Scientist: The target is the flagellar protein FliT from Gluconobacter.

Target sequence: MAQVELAVLLEGMAMQYAKAFSECRRLEAILLDACCQKEGTSLQGLDVLMQELEQMSVLCHRLSMQSDVQGVQISDRAIEHLTLSHLRGVLRGRPIASYAAGADVELF

Starting binder: DELKEEIERLFEEGFATFRYWIKKVGEEDKPLAIYGANHLADFEDLYLEYIEKENPEEELKKLLRRLEFFMSNFTSEFEEIAARNQ

In silico complex, binder last:
């Protein structure tokens, strides 16, 4: 646990950005439903944030698949300092327990 | 050689499982299904690149763990969305 693969870290970051994008999309739907006539800076700010999250997700994923990233290992010290335990797990490549009935997708 | 064949079988099973979930997700959340399909294609490309190399087994095992990791996150995300829509 002293090192983490860079490709795994990058894919974990891509997943977290994608999840954040999905949550922003859900919040946008709630706001539009609740306040249908509000079009101010907060909605424009949400659009910008969503674009940034989506682009960061795509970038991190593409980097995780590049040949020069494969096999690179880095110290996990920066990950260790993160306070959110689920985020540390995702960035280290730990599978999240599925809510799906009957399936354990852990293969090794 | 038996190890390589077992790894190939595990990837075949993993890809089939992933395609099943992409199809199932696509019935309710097409953007999430497209996200999954793009990732599956990239995993398949890396797998095909690695299986042709000399002594690929260690790299293939690492890639399989990454596939498992992604699939776990992908299915968890879908199940979370499905639960909210009920």
């Amino acid at each position: 646990m002293a090192q983490v693969e860079l490709a795994v870290l990058l894919e974990g970051m891509a997943m977290q950005y994608a999840k954040a994008f999905s949550e922003c999309r859900r919040l946008e739907a709630i706001l539009l439903d609740a306040c249908c006539q509000k079009e101010g800076t907060s909605l424009q700010g949400l659009d910008v944030l969503m674009q940034e999250l989506e682009q960061m997700s795509v970038l991190c994923h593409r980097l995780s698949m590049q040949s020069d990233v494969q096999g690179v290992q880095i110290s996990d010290r920066a990950i260790e300092h993160l306070t959110l335990s689920h985020l540390r797990g995702v960035l280290r490549g730990r599978p999240i327990a599925s809510y799906a009935a009957g399936a354990d997708v852990e293969l090794f | 050689d038996e190890l390589k064949e077992e790894i190939e079988r595990l990837f075949e099973e993993g890809f089939a499982t992933f395609r099943y979930w992409i199809k199932k997700v696509g019935e309710e959340d097409k953007p999430l299904a497209i996200y999954g399909a793009n990732h599956l294609a990239d995993f398949e490309d890396l797998y095909l690149e690695y299986i042709e190399k000399e002594n690929p087994e260690e790299e293939l095992k690492k890639l399989l763990r990454r596939l498992e990791f992604f699939m776990s996150n992908f299915t968890s995300e879908f199940e979370e969305i499905a639960a909210r829509n009920q």

Colleague: The structures and binding effects described here, however plausible, are computed predictions and not measurements.

Scientist: What happens in the first trial, which changes the binder's glutamate 79 to alanine?

Colleague: It scores below the starting design, which remains the current lead. Glu79, on the binder's third helix, rests against the target's Tyr99. Alanine may be too short to reach that ring, but the variant has no reliable placement on the target, so this is an inference.

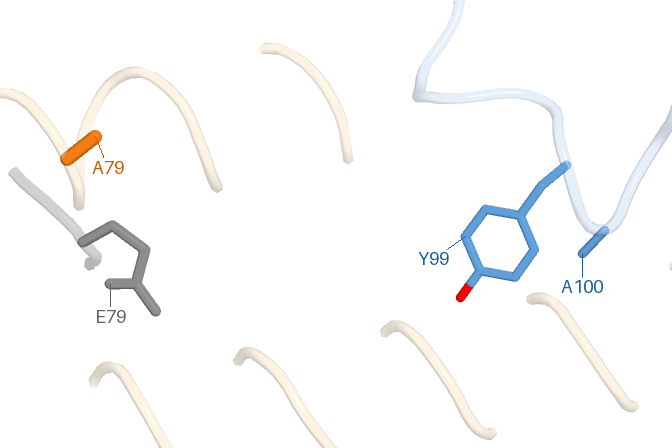
Glutamate 79 to alanine beside target Tyr99 and Ala100, with the old side chain gray, the new one orange and target residues blue. Dashes in these pictures mark polar contacts in a single prediction; some don't hold up in repeat predictions, and the text doesn't count them.

Scientist: What about aspartate 42 to proline, with glutamate 80 to isoleucine?

Colleague: The pair scores about level with the current lead and is not kept. Binder Asp42, on the second helix, hydrogen bonds to target His61 and touches Met65, while binder Glu80 sits near the target's similarly charged Glu23. Relieving that repulsion might offset putting proline in a helix, though the variant's pose is too uncertain to tell.

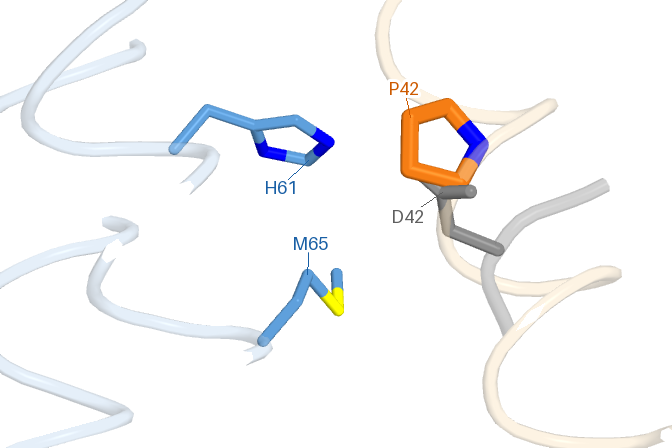
Aspartate 42 to proline, with target His61 and Met65.

Scientist: And lysine 62 to arginine, together with asparagine 73 to tyrosine?

Colleague: This is expected to be a stronger binder, and it becomes the current lead. Arginine keeps lysine's salt bridge to target Glu5. Where asparagine only touches target Met15, tyrosine also hydrogen bonds to its backbone and reaches Ile96. Binder Arg66 gains bonds to target Glu11 and Ser64. A ring tipped with a hydroxyl plausibly suits this partly nonpolar patch, but neither substitution is tested alone.

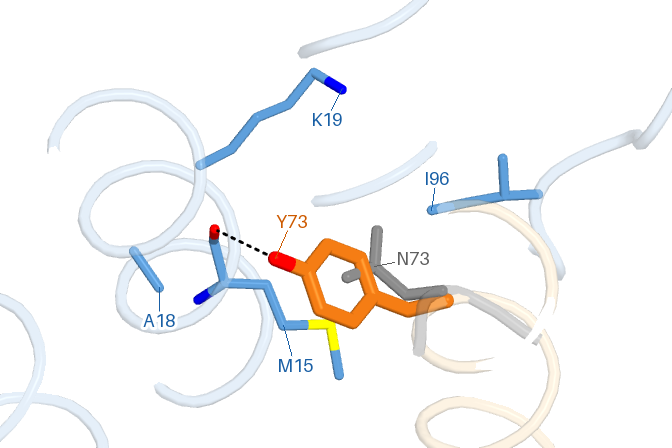
Asparagine 73 to tyrosine, with target Met15, Ala18, Lys19 and Ile96.

Scientist: How does alanine 37 to tyrosine fare?

Colleague: It scores far above the current lead and is carried forward. Neither side chain makes a consistent contact with the target, so direct contacts do not explain the gain. The binder shifts: its Leu32 meets target Ala18 and Ser22, and its Tyr35 hydrogen bonds to the backbone of target Ala14, while the salt bridges from its Arg62 and Arg66 disappear. The larger residue may change how the second helix sits.

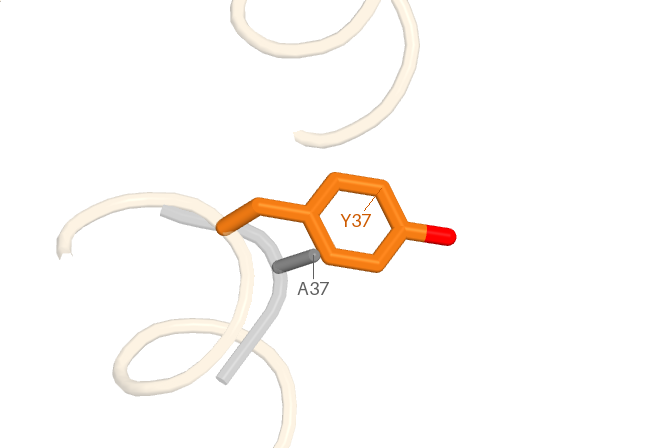
Alanine 37 to tyrosine, with no target residue near enough to draw.

Scientist: Suppose we change leucine 32 to lysine, histidine 39 to glutamine and phenylalanine 69 to valine?

Colleague: By the model, that variant is far less likely to bind, so the current lead stays. Binder Phe69 lies among target Met15, Val90, Gly93, Arg94 and Pro95, whereas valine reaches only Pro95. Lysine trades leucine's packing against target Ala18 and Ser22 for a hydrogen bond to Ser22, and glutamine loses histidine's hydrogen bond to target His61. The pose shifts too. Reduced nonpolar packing is a plausible cause, but no single substitution can be blamed.

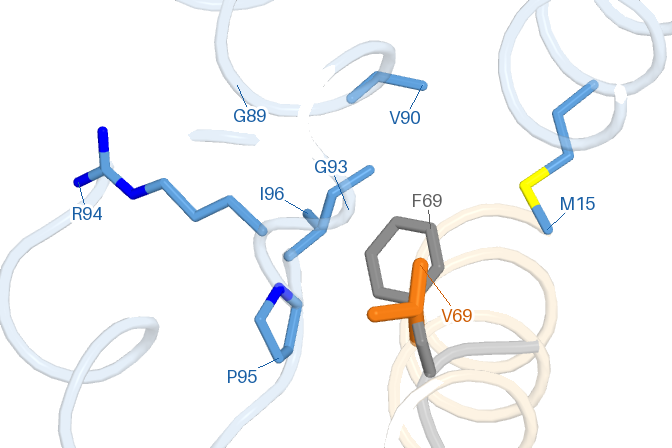
Phenylalanine 69 to valine, with target Met15, Val90, Gly93, Arg94 and Pro95.

Scientist: What comes of phenylalanine 43 to aspartate, tyrosine 73 to isoleucine and glutamate 77 to tyrosine?

Colleague: The result is expected to be a much weaker binder and is set aside. In the current lead, Phe43 lies against target Glu11 and Met65, Tyr73 hydrogen bonds to target Met15 and Gln16, and Glu77 pairs with target Lys19. The variant cannot be placed with confidence. Chemically, aspartate would bring negative charge toward Glu11, isoleucine has no hydroxyl, and tyrosine cannot replace a salt bridge.

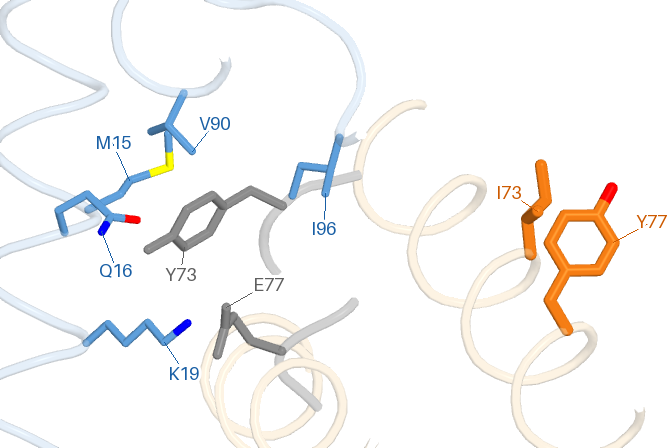
Tyrosine 73 to isoleucine and glutamate 77 to tyrosine, laid onto the earlier pose beside target Met15, Gln16 and Lys19.

Scientist: And phenylalanine 43 to tryptophan, tyrosine 73 to methionine and arginine 84 to tyrosine?

Colleague: These score far below the current lead, which stands. Tryptophan keeps phenylalanine's partners. Methionine still touches target Met15 and Val90 but loses tyrosine's hydrogen bonds. Binder Arg84 forms a salt bridge with target Glu23, despite the target's positive Arg26 nearby, while its replacement merely grazes Arg26. The missing polar interactions may together account for the drop.

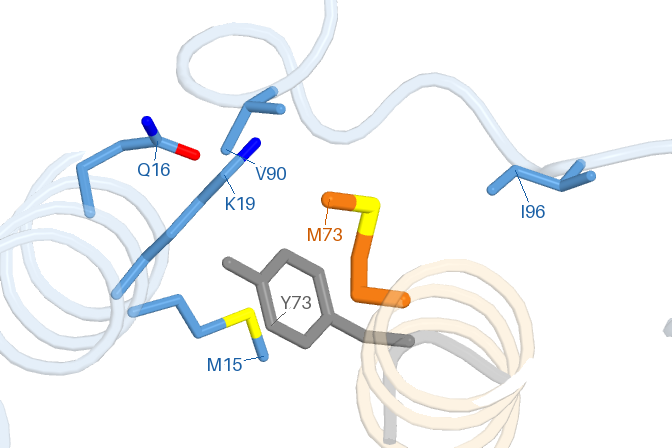
Tyrosine 73 to methionine, with target Met15, Gln16, Val90 and Ile96.

Scientist: What does tyrosine 35 to phenylalanine do?

Colleague: It leaves the design about as likely to bind, by the model, and is not adopted. Removing the hydroxyl costs hydrogen bonds to target Ser57 and the Ala14 backbone, but the ring settles against target Ala14, Met15 and Ala18. That suggests nonpolar packing can do this position's job.

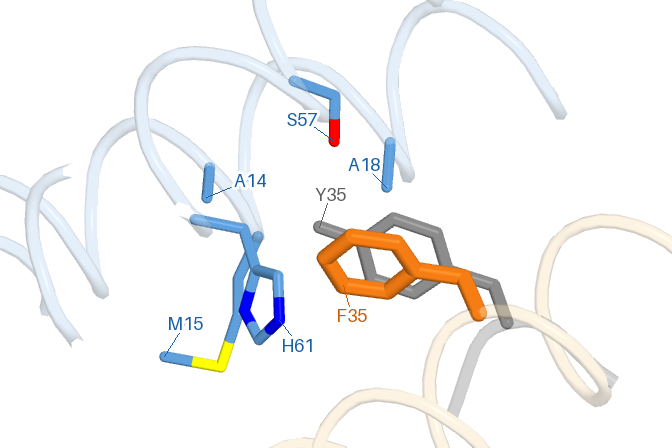
Tyrosine 35 to phenylalanine, with target Ala14, Met15, Ala18 and Ser57.

Scientist: How about histidine 39 to alanine, leucine 46 to methionine and phenylalanine 70 to tyrosine?

Colleague: This variant scores above the current lead and replaces it. Alanine gives up the hydrogen bond to target His61. Methionine lies against target Met65, which leucine only brushes, and tyrosine keeps phenylalanine's contact with target Met15. Binder Glu27, Asp29 and Pro31 gain contacts with target Arg25, Ser22 and Phe21 respectively, although binder Tyr35 and Tyr50 lose earlier hydrogen bonds. The second helix may fit more closely, but credit belongs to the set.

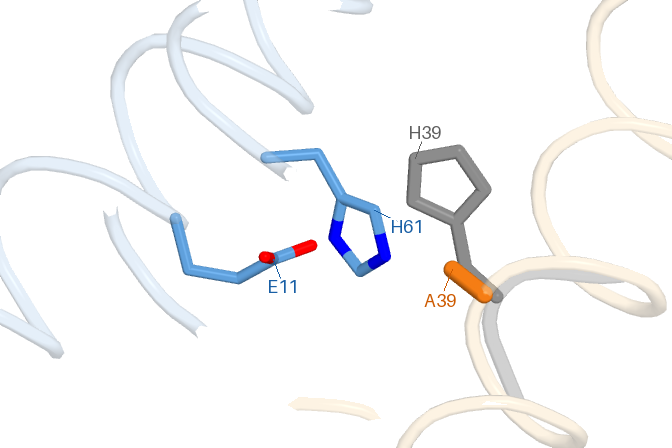
Histidine 39 to alanine, with target Glu11 and His61.

Scientist: What follows from alanine 39 to valine, arginine 62 to tyrosine and phenylalanine 69 to tyrosine?

Colleague: A weaker binder is expected, so none is kept. Valine touches target His61, binder Tyr62 exchanges arginine's contact with target Gly71 for hydrogen bonds to Glu5 and Gln70, and binder Tyr69 bonds to the backbone of target Val90. However, binder Arg66 loses its hold on target Val8 and Ser64. The new bonds may not repay that disturbance.

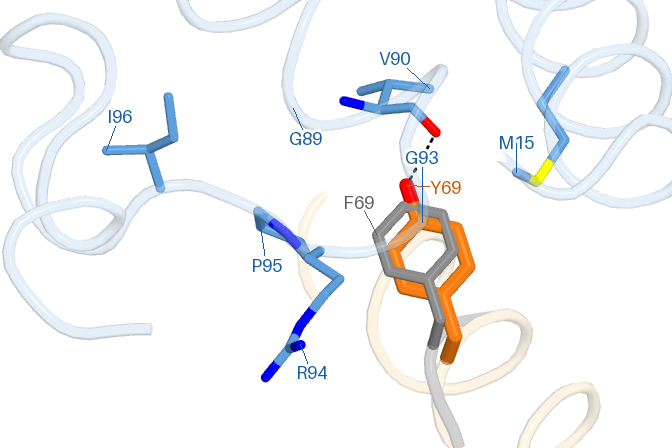
Phenylalanine 69 to tyrosine, with target Met15, Val90, Gly93 and Pro95.

Scientist: And glutamate 28 to tryptophan, methionine 46 to leucine and tyrosine 73 to aspartate?

Colleague: By the model, binding becomes far less likely, and the current lead is unchanged. Binder Glu28 normally lies against target Arg25 and Arg26, Met46 against target Met65, and Tyr73 against target Met15, Gln16 and Val90. No dependable pose emerges for the variant. Removing an acid beside arginines and adding one beside nonpolar residues could both be costly.

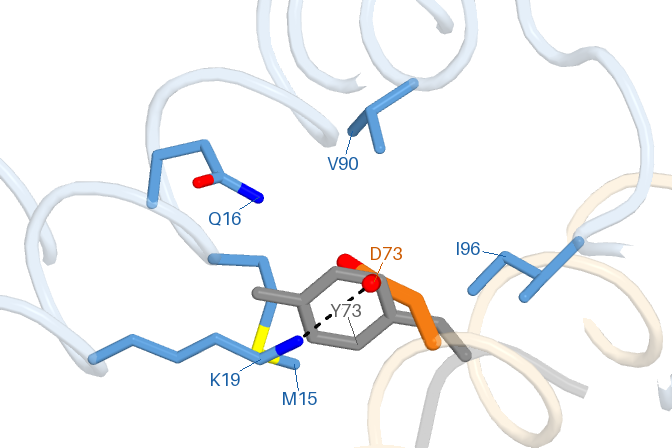
Tyrosine 73 to aspartate, with target Met15, Gln16, Lys19 and Val90.

Scientist: Take alanine 39 to serine, phenylalanine 69 to isoleucine and tyrosine 70 to arginine. How do they compare?

Colleague: They score far below the current lead and are dropped. Binder Ala39 hardly meets the target, but Phe69 and Tyr70 both cover target Met15. Replacing both rings, one with a charged side chain, may leave that methionine poorly covered. The variant's placement is uncertain, so its contacts cannot confirm this.

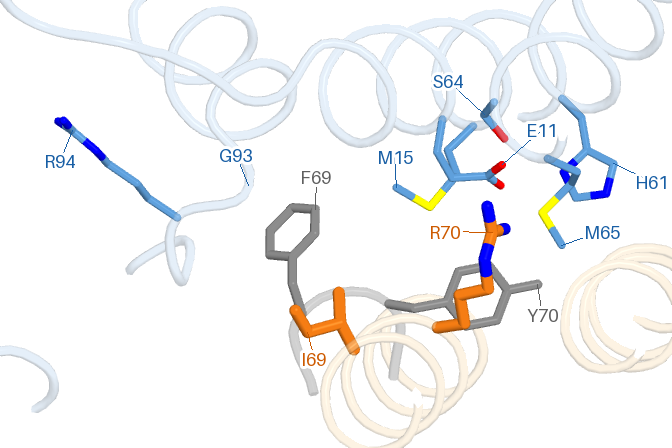
Phenylalanine 69 to isoleucine and tyrosine 70 to arginine, laid onto the earlier pose beside target Glu11, Met15 and Gly93.

Scientist: What about proline 31 to isoleucine with phenylalanine 69 to methionine?

Colleague: That is expected to be a much weaker binder, and the current lead holds. Isoleucine keeps proline's contacts with target Phe21 and Arg25 and adds Ser22. Methionine touches target Val8 and Gly93, leaving Met15, Val90 and Arg94. The binder moves, and its Glu27, Glu28 and Asp29 lose contacts with target Arg25 and Arg26. That loss may matter, though either substitution could cause it.

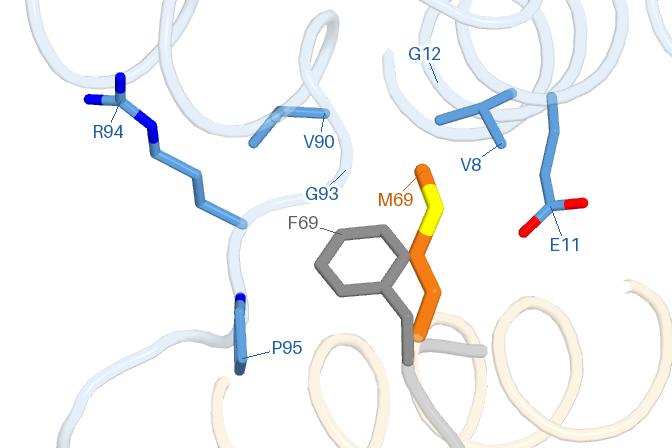
Phenylalanine 69 to methionine, with target Val8, Val90, Gly93 and Arg94.

Scientist: How does tyrosine 35 to phenylalanine behave in the current lead?

Colleague: It again scores about the same, and tyrosine stays. Here the hydroxyl bonds to target Glu11. Phenylalanine loses that bond, retains the packing against target Ala14, Met15 and Ala18, and adds His61. In both backgrounds, the hydroxyl appears dispensable.

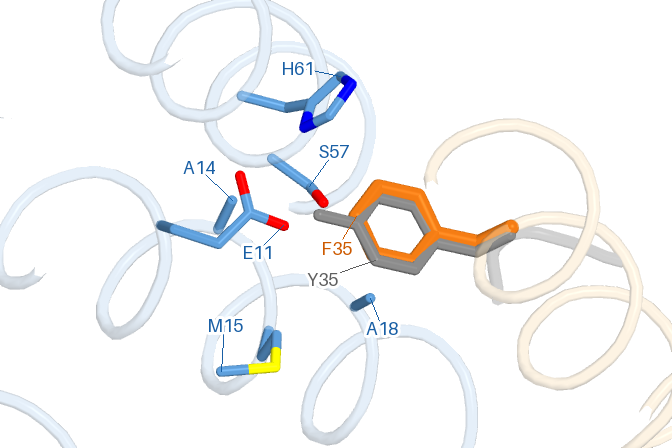
Tyrosine 35 to phenylalanine, with target Glu11, Ala14, Met15, Ala18 and His61.

Scientist: And glutamate 28 to tyrosine?

Colleague: The design is far less likely to bind, by the model, so glutamate stays. Binder Glu28 lies along target Arg25 and Arg26 and makes a backbone hydrogen bond with Ser22. Tyrosine finds no lasting contact, and neighboring Glu27 loses its bond to target Arg25. Since this substitution stands alone, it suggests that a flexible acidic side chain suits this positive patch much better than a bulky ring.

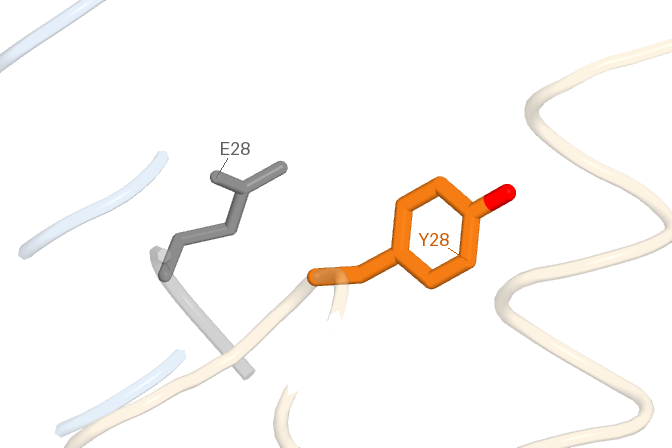
Glutamate 28 to tyrosine, with the old binder laid onto the new pose and no target residue near enough to draw.

Scientist: What if tyrosine 35 to phenylalanine comes with phenylalanine 69 to isoleucine?

Colleague: Predicted binding is about unchanged, and the current lead remains. Binder Phe35 packs as before. Isoleucine leaves target Met15, Val90 and Arg94 but keeps Gly93 and reaches Val8, while binder Arg66 gains a salt bridge to target Glu11. So a ring at position 69 is apparently not essential, which cautions against blaming that position alone for the earlier losses.

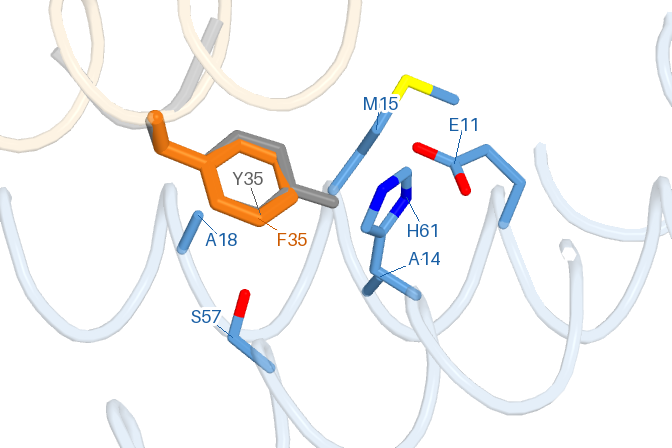
Tyrosine 35 to phenylalanine, with target Ala14, Met15, Ala18 and His61.

Scientist: How do arginine 65 to tryptophan and tyrosine 73 to methionine fare?

Colleague: They score below the current lead and are not retained. Tryptophan replaces a salt bridge to target Glu5 with packing against Glu5 and Val8. Methionine again touches target Met15 and Val90 without tyrosine's hydrogen bonds, and binder Arg66 loses a bond to target Ser64. Added packing seems not to compensate for the lost polar contacts.

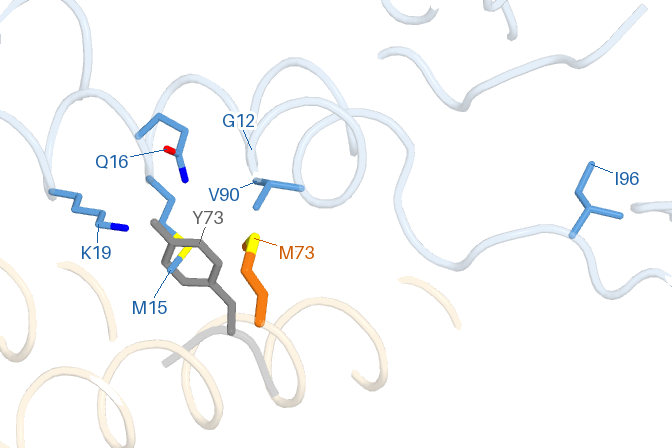
Tyrosine 73 to methionine, with target Gly12, Met15, Gln16 and Val90.

Scientist: Which design ranks highest overall?

Colleague: The current lead, which is expected to be a much stronger binder than the start and has a confidently predicted interface. It carries alanine 37 to tyrosine, histidine 39 to alanine, leucine 46 to methionine, lysine 62 to arginine, phenylalanine 70 to tyrosine and asparagine 73 to tyrosine.

Its sequence: DELKEEIERLFEEGFATFRYWIKKVGEEDKPLAIYGYNALADFEDMYLEYIEKENPEEELKRLLRRLEFYMSYFTSEFEEIAARNQ

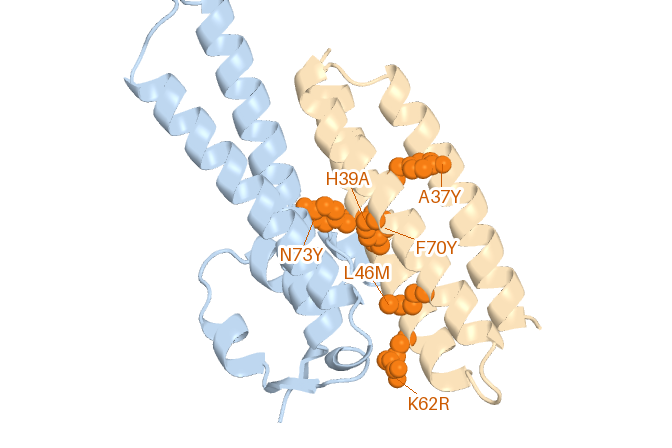
The whole final complex, with the target pale blue, the binder pale orange and side chains that differ from the start as orange spheres.

Scientist: So what does this target want from a binder?

Colleague: The predictions favor nonpolar cover around target Met15 and Ala18, supplied by binder Leu32, Tyr35, Phe69, Tyr70, Tyr73 and Phe74. Position 35 accepts phenylalanine, and alongside it position 69 tolerates isoleucine. Tyrosine is favored at 73, where it both packs and hydrogen bonds, although every comparison there includes other substitutions. Binder Phe43 and Met46 cover target Met65, with a small alanine nearby at binder position 39. The binder's Tyr37 brings a large predicted gain without steady contact of its own.

Around that center, the predictions favor complementary polar groups: binder Glu28 and Asp29 beside target Arg25 and Arg26, binder Glu77 against target Lys19, and binder Arg65 and Arg84 against target Glu5 and Glu23. Binder Arg66 hydrogen bonds to target Ser64 and Gln70. The predictions disfavor a bulky ring at binder position 28 and, less certainly, charges at 43, 70 or 73, or new contacts gained at the expense of these polar interactions.